# Mutating a minibinder against a Campylobacter XRE family regulator

The target was an XRE family transcriptional regulator from Campylobacter.

Target sequence: MQSFKWQISKRLKQAMRERDIDNLTLVRRTDELYSRSHPGHDEDMRAEVYTVLDEYAPNVDIEIFDLVCKILDVKIELGKDA

Starting binder: QYPVFNGFGSFVSKEQVRKARKSPRPLEFTVEEEDVKGNLWRVILIFSKNKKGRLLLDAPFELLKEAKQ

Predicted complex (target, then binder):
Amino acid sequence: MQSFKWQISKRLKQAMRERDIDNLTLVRRTDELYSRSHPGHDEDMRAEVYTVLDEYAPNVDIEIFDLVCKILDVKIELGKDA
Amino acid sequence: QYPVFNGFGSFVSKEQVRKARKSPRPLEFTVEEEDVKGNLWRVILIFSKNKKGRLLLDAPFELLKEAKQ
Repeated sequence: MQSFKWQISKRLKQAMRERDIDNLTLVRRTDELYSRSHPGHDEDMRAEVYTVLDEYAPNVDIEIFDLVCKILDVKIELGKDA
Repeated sequence: QYPVFNGFGSFVSKEQVRKARKSPRPLEFTVEEEDVKGNLWRVILIFSKNKKGRLLLDAPFELLKEAKQ
């Protein structure tokens, strides 16, 4: 698959390798950021993070992708201002 | 063959995301974009929501015109 999602997943995985961040650490940090934006939310975002990383998943979760990009210092914004 | 675009993600606008977040139904937008090699692509932006109400994006592409050389 050569979709936009496939390219996103590859870039995120490359950033994880460069920063030596594993999947569980990424999930933990994503949950921390998500909880700041969603007070009272107590579910973890593990499935959503893994899906963002999975190059074979068809869709990008826009909010989770944004949080992951902040953690990995990936300068991609879906919904860029003109 | 697959595209690599300058300004990765730049063809997704804040207005499209805003409209999709408010929509009860999937929304589709079409843009034409050149990749880094000069090939022209059609990018089809498909916004939907999953069972939890999370906003998702799929962006399939079609080659319209190959760059010369």

All structures and binding effects here were computed, not measured.

## Design 1

The starting binder, the initial reference, received methionine in place of both Phe8 and Phe11, and histidine in place of Leu55. Phe8 had touched the target's Phe4, Gln7, Ile8, Arg11 and Ile76, while Phe11 lay against target Phe4 and Leu55 against target Ile62.

Computed binding went down sharply. Met8 kept most of the old contacts, but Met11 made no steady one, and His55 retained only its backbone hydrogen bond to Ile62. Lost hydrophobic cover over target Phe4 and Ile62 was a likely cause.

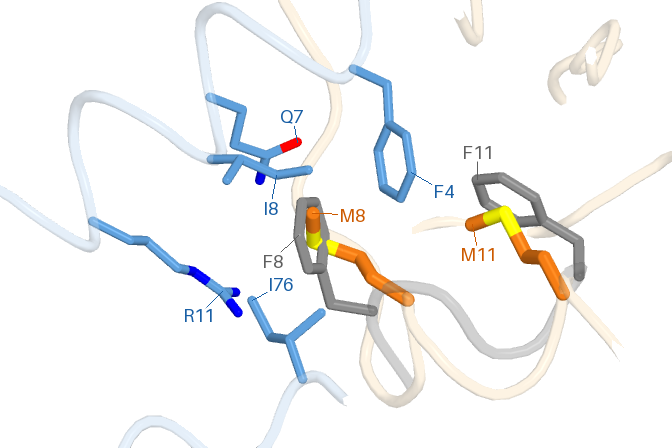
Methionine in place of binder Phe8 and Phe11 near target Phe4 and Ile76, with old side chains gray, new ones orange and target residues blue. Dashes in these pictures mark polar contacts in a single prediction; a bond that most other predictions lack is treated as absent in the text.

## Design 2

Next came methionine in place of Lys14 and tyrosine in place of Arg54. The helix residue Lys14 had formed a salt bridge with target Asp81. Arg54, on the binder's third strand, had salt-bridged to target Asp61 and Glu63 and hydrogen-bonded to target Tyr34.

The pair came out far behind in the prediction, with no reliable binding pose. Removing positive charges that faced acidic residues was plausibly responsible.

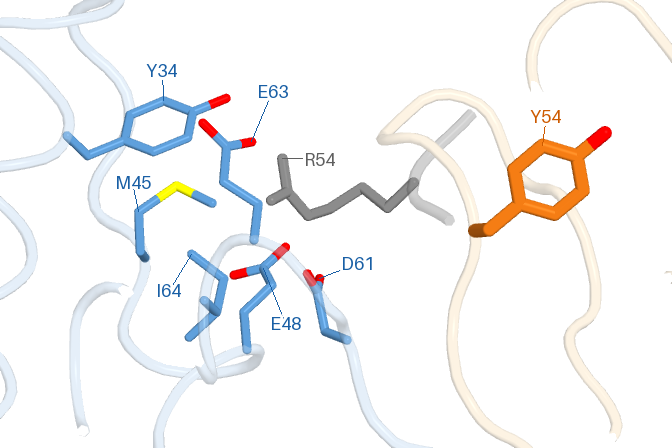
Tyrosine in place of binder Arg54, laid onto the reference pose beside target Tyr34, Asp61 and Glu63.

## Design 3

This design had alanine in place of Val4, leucine in place of Phe5 and tyrosine in place of Leu57. Val4 had lacked a steady contact, Phe5 had grazed target Arg11, and Leu57 had nestled against target Phe4 and Ile62.

It was a poorer predicted binder. Tyr57 kept those contacts and Leu5 reached target Ile76 and Leu78, but the binder shifted, and its Phe8 lost target Gln7, Ile8 and Arg11. The rearrangement may have cost more than it gained.

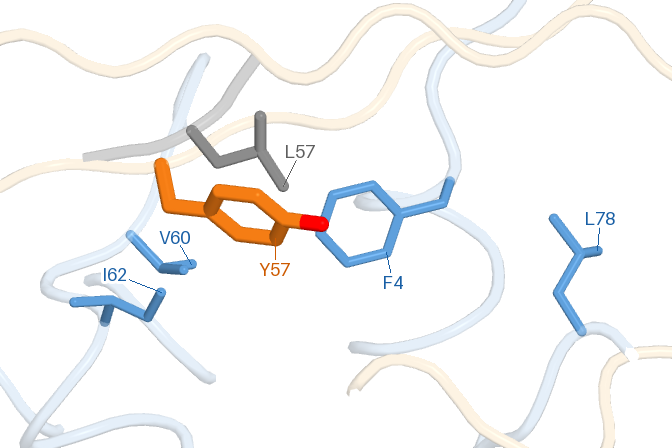
Tyrosine in place of binder Leu57, with target Phe4, Val60 and Ile62.

## Design 4

The mutations were isoleucine in place of Phe8, valine in place of Leu56 and alanine in place of Phe61. The loop residue Phe8 had covered the patch around target Ile8, Leu56 had touched target Asn59 and Asp61, and Phe61 had brushed target Ser3 and Phe4.

Computed binding went up, and this became the reference. The binder's new Ile8 touched only the hydrophobic Ile8 and Ile76 of the target, Val56 added target Val60, and Ala61 made no steady contact. Valine favors strands and may have steadied the backbone pairing on either side of it, though no mutation was tested alone.

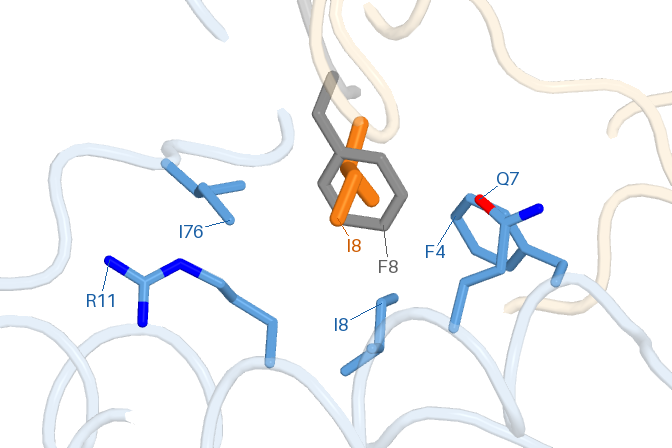
Isoleucine in place of binder Phe8, with target Phe4, Gln7, Ile8, Arg11 and Ile76.

## Design 5

Threonine went in place of Val4, and isoleucine in place of both Leu55 and Leu57. Val4 had skimmed target Gln7. Both leucines had rested on target Ile62, with Leu57 also reaching target Phe4.

The combination was predicted to be strongly deleterious. Thr4 settled against Gln7 and the strand's backbone hydrogen bonds survived, but Ile55 lost its packing against Ile62, and Ile57 lost Phe4. Isoleucine branches closer to the backbone than leucine, so shape probably mattered as well as hydrophobicity.

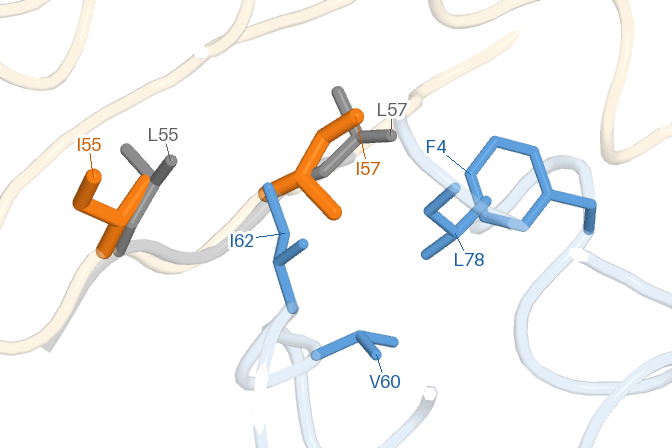
Isoleucine in place of binder Leu55 and Leu57, with target Phe4, Val60 and Ile62.

## Design 6

Here the binder carried tyrosine in place of Phe47, alanine in place of Leu57 and leucine in place of Ala59. Phe47 had contacted target Ile62, Ala59 target Phe4, and Leu57 both.

Computed binding fell steeply. Tyr47 still met Ile62 and Leu59 gained a backbone hydrogen bond to Phe4, but Ala57 no longer reached that ring, and binder Lys14 lost its salt bridge. The new contacts apparently could not make up for these losses.

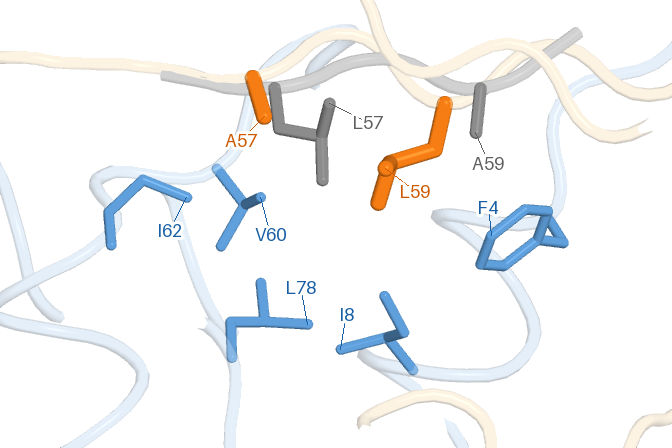
Leucine in place of binder Ala59 and alanine in place of Leu57, near target Phe4 and Ile62.

## Design 7

This design put phenylalanine in place of Gly9 and proline in place of Val17. Both had made only glancing contacts, Gly9 with target Phe4, Glu77 and Leu78, and Val17 with target Ile62, Leu78 and Gly79.

It was a much poorer predicted binder and could not be placed on the target with confidence. Proline may have disrupted the binder's first helix, or the bulky ring may have crowded the loop.

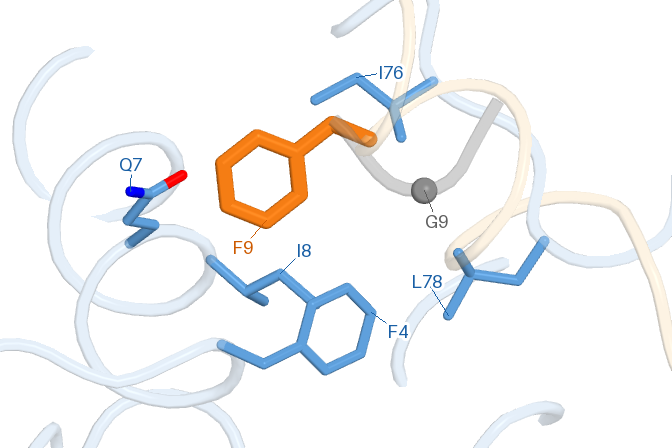
Phenylalanine in place of binder Gly9, laid onto the reference pose near target Phe4, Ile8 and Leu78.

## Design 8

Phenylalanine in place of Tyr2 came with lysine in place of Arg54 and alanine in place of Leu55. Tyr2 had lain against target Ser3 and Phe4, Arg54 had held target Tyr34, Asp61 and Glu63, and Leu55 had covered target Ile62.

The prediction put this far behind, without a dependable pose. Lysine kept the charge but lacked arginine's broad hydrogen-bonding group, and alanine offered little hydrophobic surface. Either could have contributed.

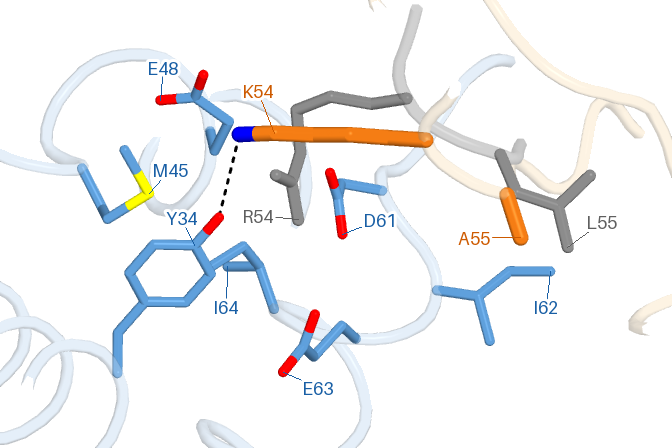
Lysine in place of binder Arg54 and alanine in place of Leu55, with target Tyr34, Asp61, Ile62 and Glu63.

## Design 9

The binder received proline in place of Ile8 and asparagine in place of Ser13, both in a loop. Its isoleucine had touched target Ile8 and Ile76, while Ser13 had just reached target Gly79 and Lys80.

The pair was predicted to be beneficial and was carried forward into the reference. Pro8 only brushed target Gln7, Arg11 and Ile76, Asn13 stayed as peripheral as serine, and binder Val4 picked up target Met1. The contacts did not readily explain the gain, although proline might have stiffened the loop in a useful shape.

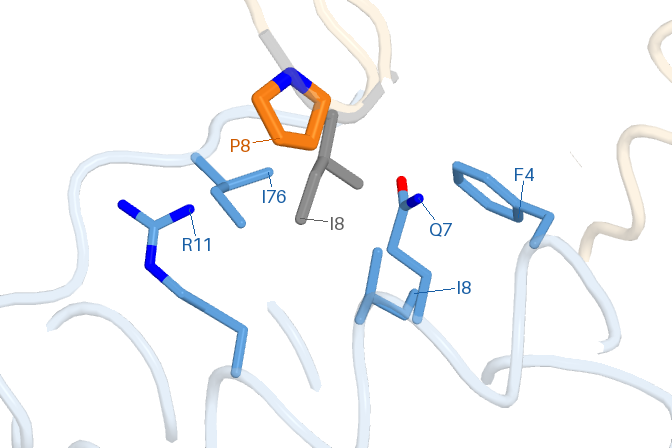
Proline in place of binder Ile8, with target Gln7, Ile8, Arg11 and Ile76.

## Design 10

Leucine was tried in place of Phe47, with methionine in place of Arg54. Phe47 had leaned on target Ile62 from the second strand, and Arg54 had paired with the flanking Asp61 and Glu63.

Computed binding went far down, and no trustworthy pose emerged. Methionine is long but cannot form salt bridges, which again suggested a need for arginine, though the smaller residue at 47 may have added to the loss.

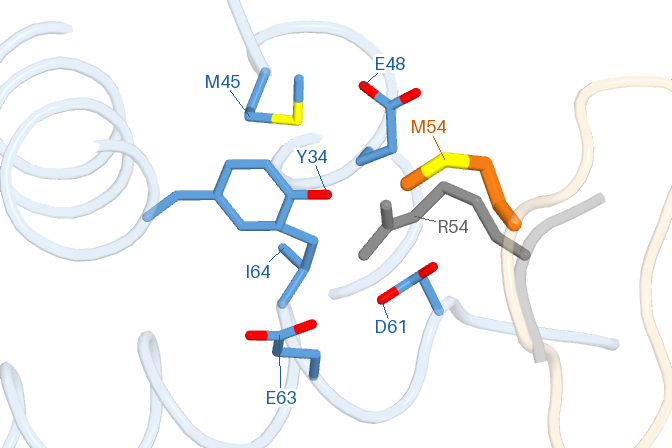
Methionine in place of binder Arg54, with target Tyr34, Asp61 and Glu63.

## Design 11

This design combined phenylalanine in place of Tyr2, threonine in place of Gly9 and serine in place of Val56. Tyr2 had engaged target Met1, Ser3 and Phe4, Gly9 had made little contact, and Val56 had lain along target Asn59, Val60 and Asp61.

It came out far behind in the prediction. Phe2 touched target Met1 and Gln2 but lost the backbone hydrogen bond to Met1. Thr9 reached target Ile8, Ile76 and Leu78, and Ser56 traded its packing for a hydrogen bond to the Val60 backbone. A looser hold along the strand and at the target's N-terminus was a possible reason.

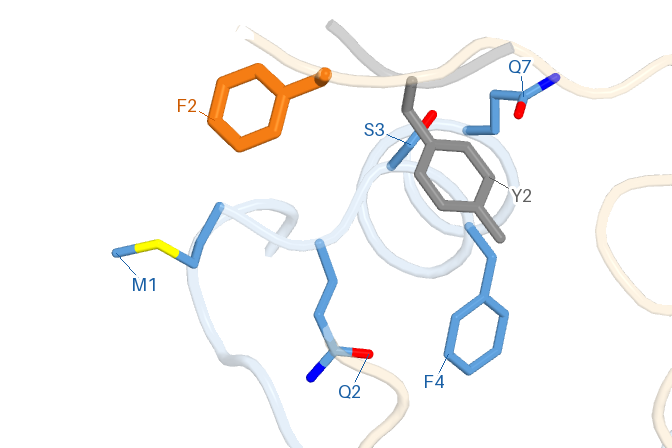
Phenylalanine in place of binder Tyr2, with target Met1, Gln2, Ser3 and Phe4.

## Design 12

The third strand received tyrosine in place of Val56 and asparagine in place of Asp58. Val56 had spanned target Asn59 to Asp61, and Asp58 had grazed target Phe4, Pro58 and Asn59.

These mutations were predicted to be deleterious. Tyr56 lost target Val60, Asn58 remained marginal, and binder Tyr2 lost much of its grip on the target's N-terminus. As with leucine and serine, the missing Val60 packing hinted that valine fitted position 56 better.

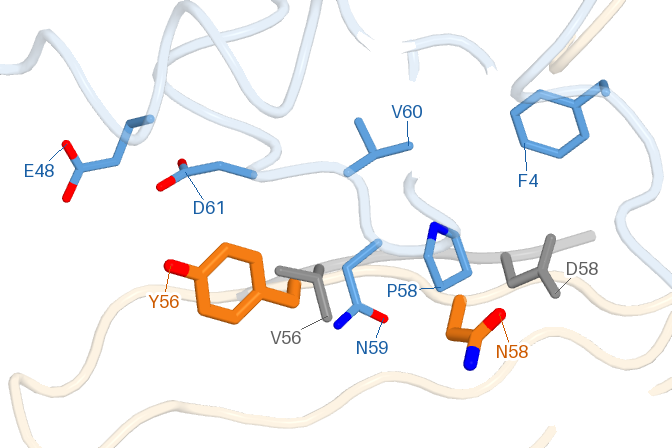
Tyrosine in place of binder Val56 and asparagine in place of Asp58, along target Pro58 to Asp61.

## Design 13

Lysine in place of Arg54 was now paired with tyrosine in place of Leu55. The old residues had together held target Asp61, Ile62 and Glu63.

The result was a far poorer predicted binder whose pose was uncertain. Charge alone again seemed insufficient at position 54, but both lysine designs also changed Leu55, so the effects could not be separated.

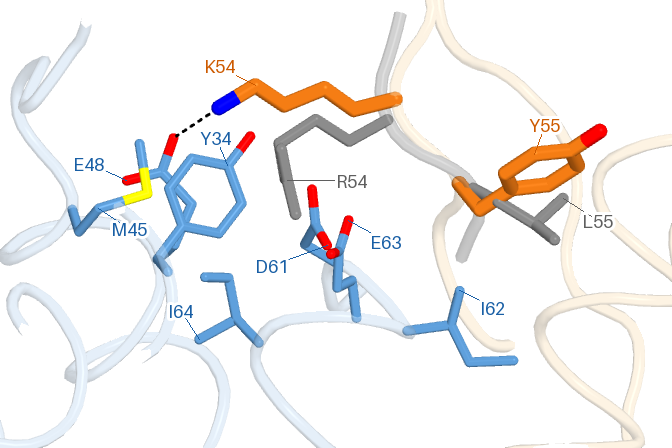
Lysine in place of binder Arg54 and tyrosine in place of Leu55, with target Asp61, Ile62 and Glu63.

## Design 14

The mutations were tryptophan in place of Gly9 and glutamine in place of Asn13. Gly9 had lightly touched target Phe4, Glu77 and Leu78, and Asn13 had skimmed target Gly79 and Lys80.

A large drop in computed binding followed. Trp9 reached target Ile8, Phe65 and Ile76 and Gln13 changed little, but binder Tyr2 and Val4 both let go of target Met1. Filling the space beside glycine may have displaced the binder's N-terminal loop.

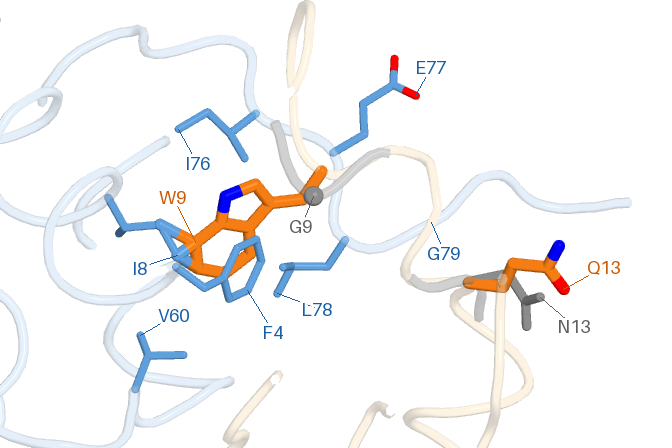
Tryptophan in place of binder Gly9 and glutamine in place of Asn13, near target Ile8, Ile76 and Gly79.

## Design 15

This design had serine in place of Asn13, phenylalanine in place of Leu55 and asparagine in place of Asp58. Only Leu55 had been closely engaged, meeting target Ile62 through both backbone and side chain.

The set was predicted to be highly deleterious. Phe55 kept those interactions and Asn58 met target Phe4, but Ser13 had no steady contact. The binder shifted, losing backbone hydrogen bonds to target Met1 and Lys80, perhaps to accommodate the larger ring.

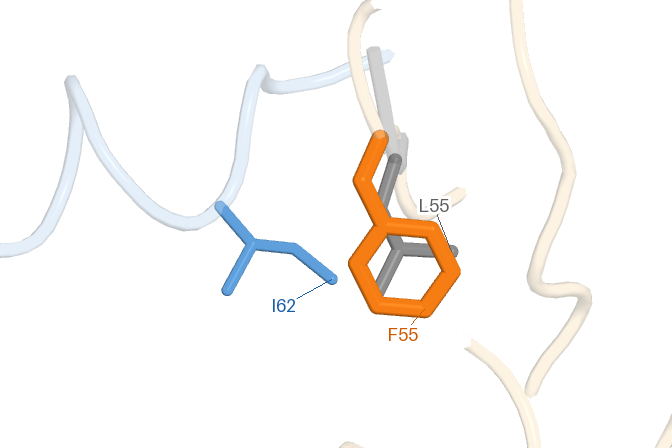
Phenylalanine in place of binder Leu55, with target Ile62.

## Design 16

Leucine went in place of Gly9, and tyrosine in place of Phe47. Gly9 had sat loosely by target Phe4, Glu77 and Leu78, and Phe47 against target Ile62.

The design came out behind in the prediction. Leu9 contacted target Phe4, Ile8 and Ile76 and Tyr47 kept Ile62, but binder Tyr2 and Val4 lost target Met1. As with tryptophan, a side chain at position 9 seemed to gain local packing at the expense of the loop's other contacts.

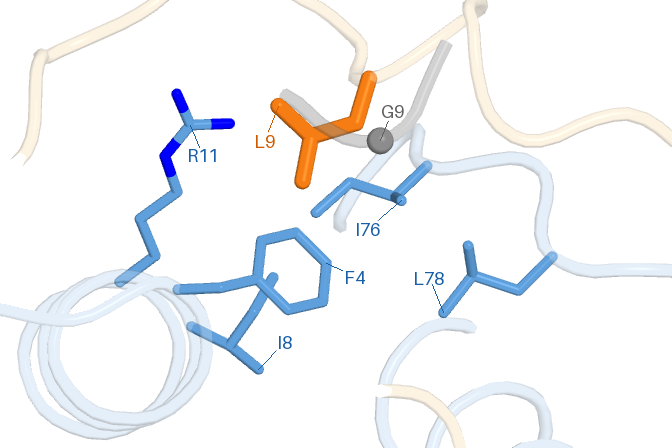
Leucine in place of binder Gly9, with target Phe4, Ile8 and Ile76.

## What the predictions favored

Design 9 was the best overall and a far better predicted binder than the start. It carried proline in place of Phe8, asparagine in place of Ser13, valine in place of Leu56 and alanine in place of Phe61.

Final binder: QYPVFNGPGSFVNKEQVRKARKSPRPLEFTVEEEDVKGNLWRVILIFSKNKKGRLVLDAPAELLKEAKQ

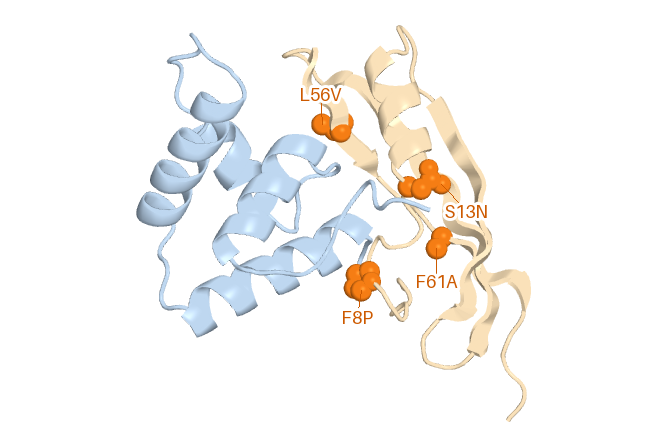
The final complex, with the target pale blue, the binder pale orange and side chains that differ from the start as orange spheres.

The predictions favored a binder strand whose Leu55 and Leu57 paired through the backbone with target Ile62 and Val60, with a compact valine between them. Target Ile62 was covered by binder Val17, Phe47, Leu55 and Leu57, and target Phe4 by binder Tyr2, Phe11, Leu57 and Ala59. Binder Tyr2 also tied down target Met1, while Val12 made backbone hydrogen bonds to target Gly79 and Lys80.

The target's acidic residues were matched by positive side chains: binder Lys14 for Asp81, Lys52 for Glu48, and Arg54 for Asp61 and Glu63. Every design lacking that arginine also lacked a reliable pose.

Because mutations always came in groups, individual preferences remained inferences. With that caveat, the predictions favored keeping Arg54, both strand leucines and Val56, and showed no need for a large side chain at position 8. They argued against proline in the first helix, against reshaping those leucines even to isoleucine, and against adding a side chain at Gly9.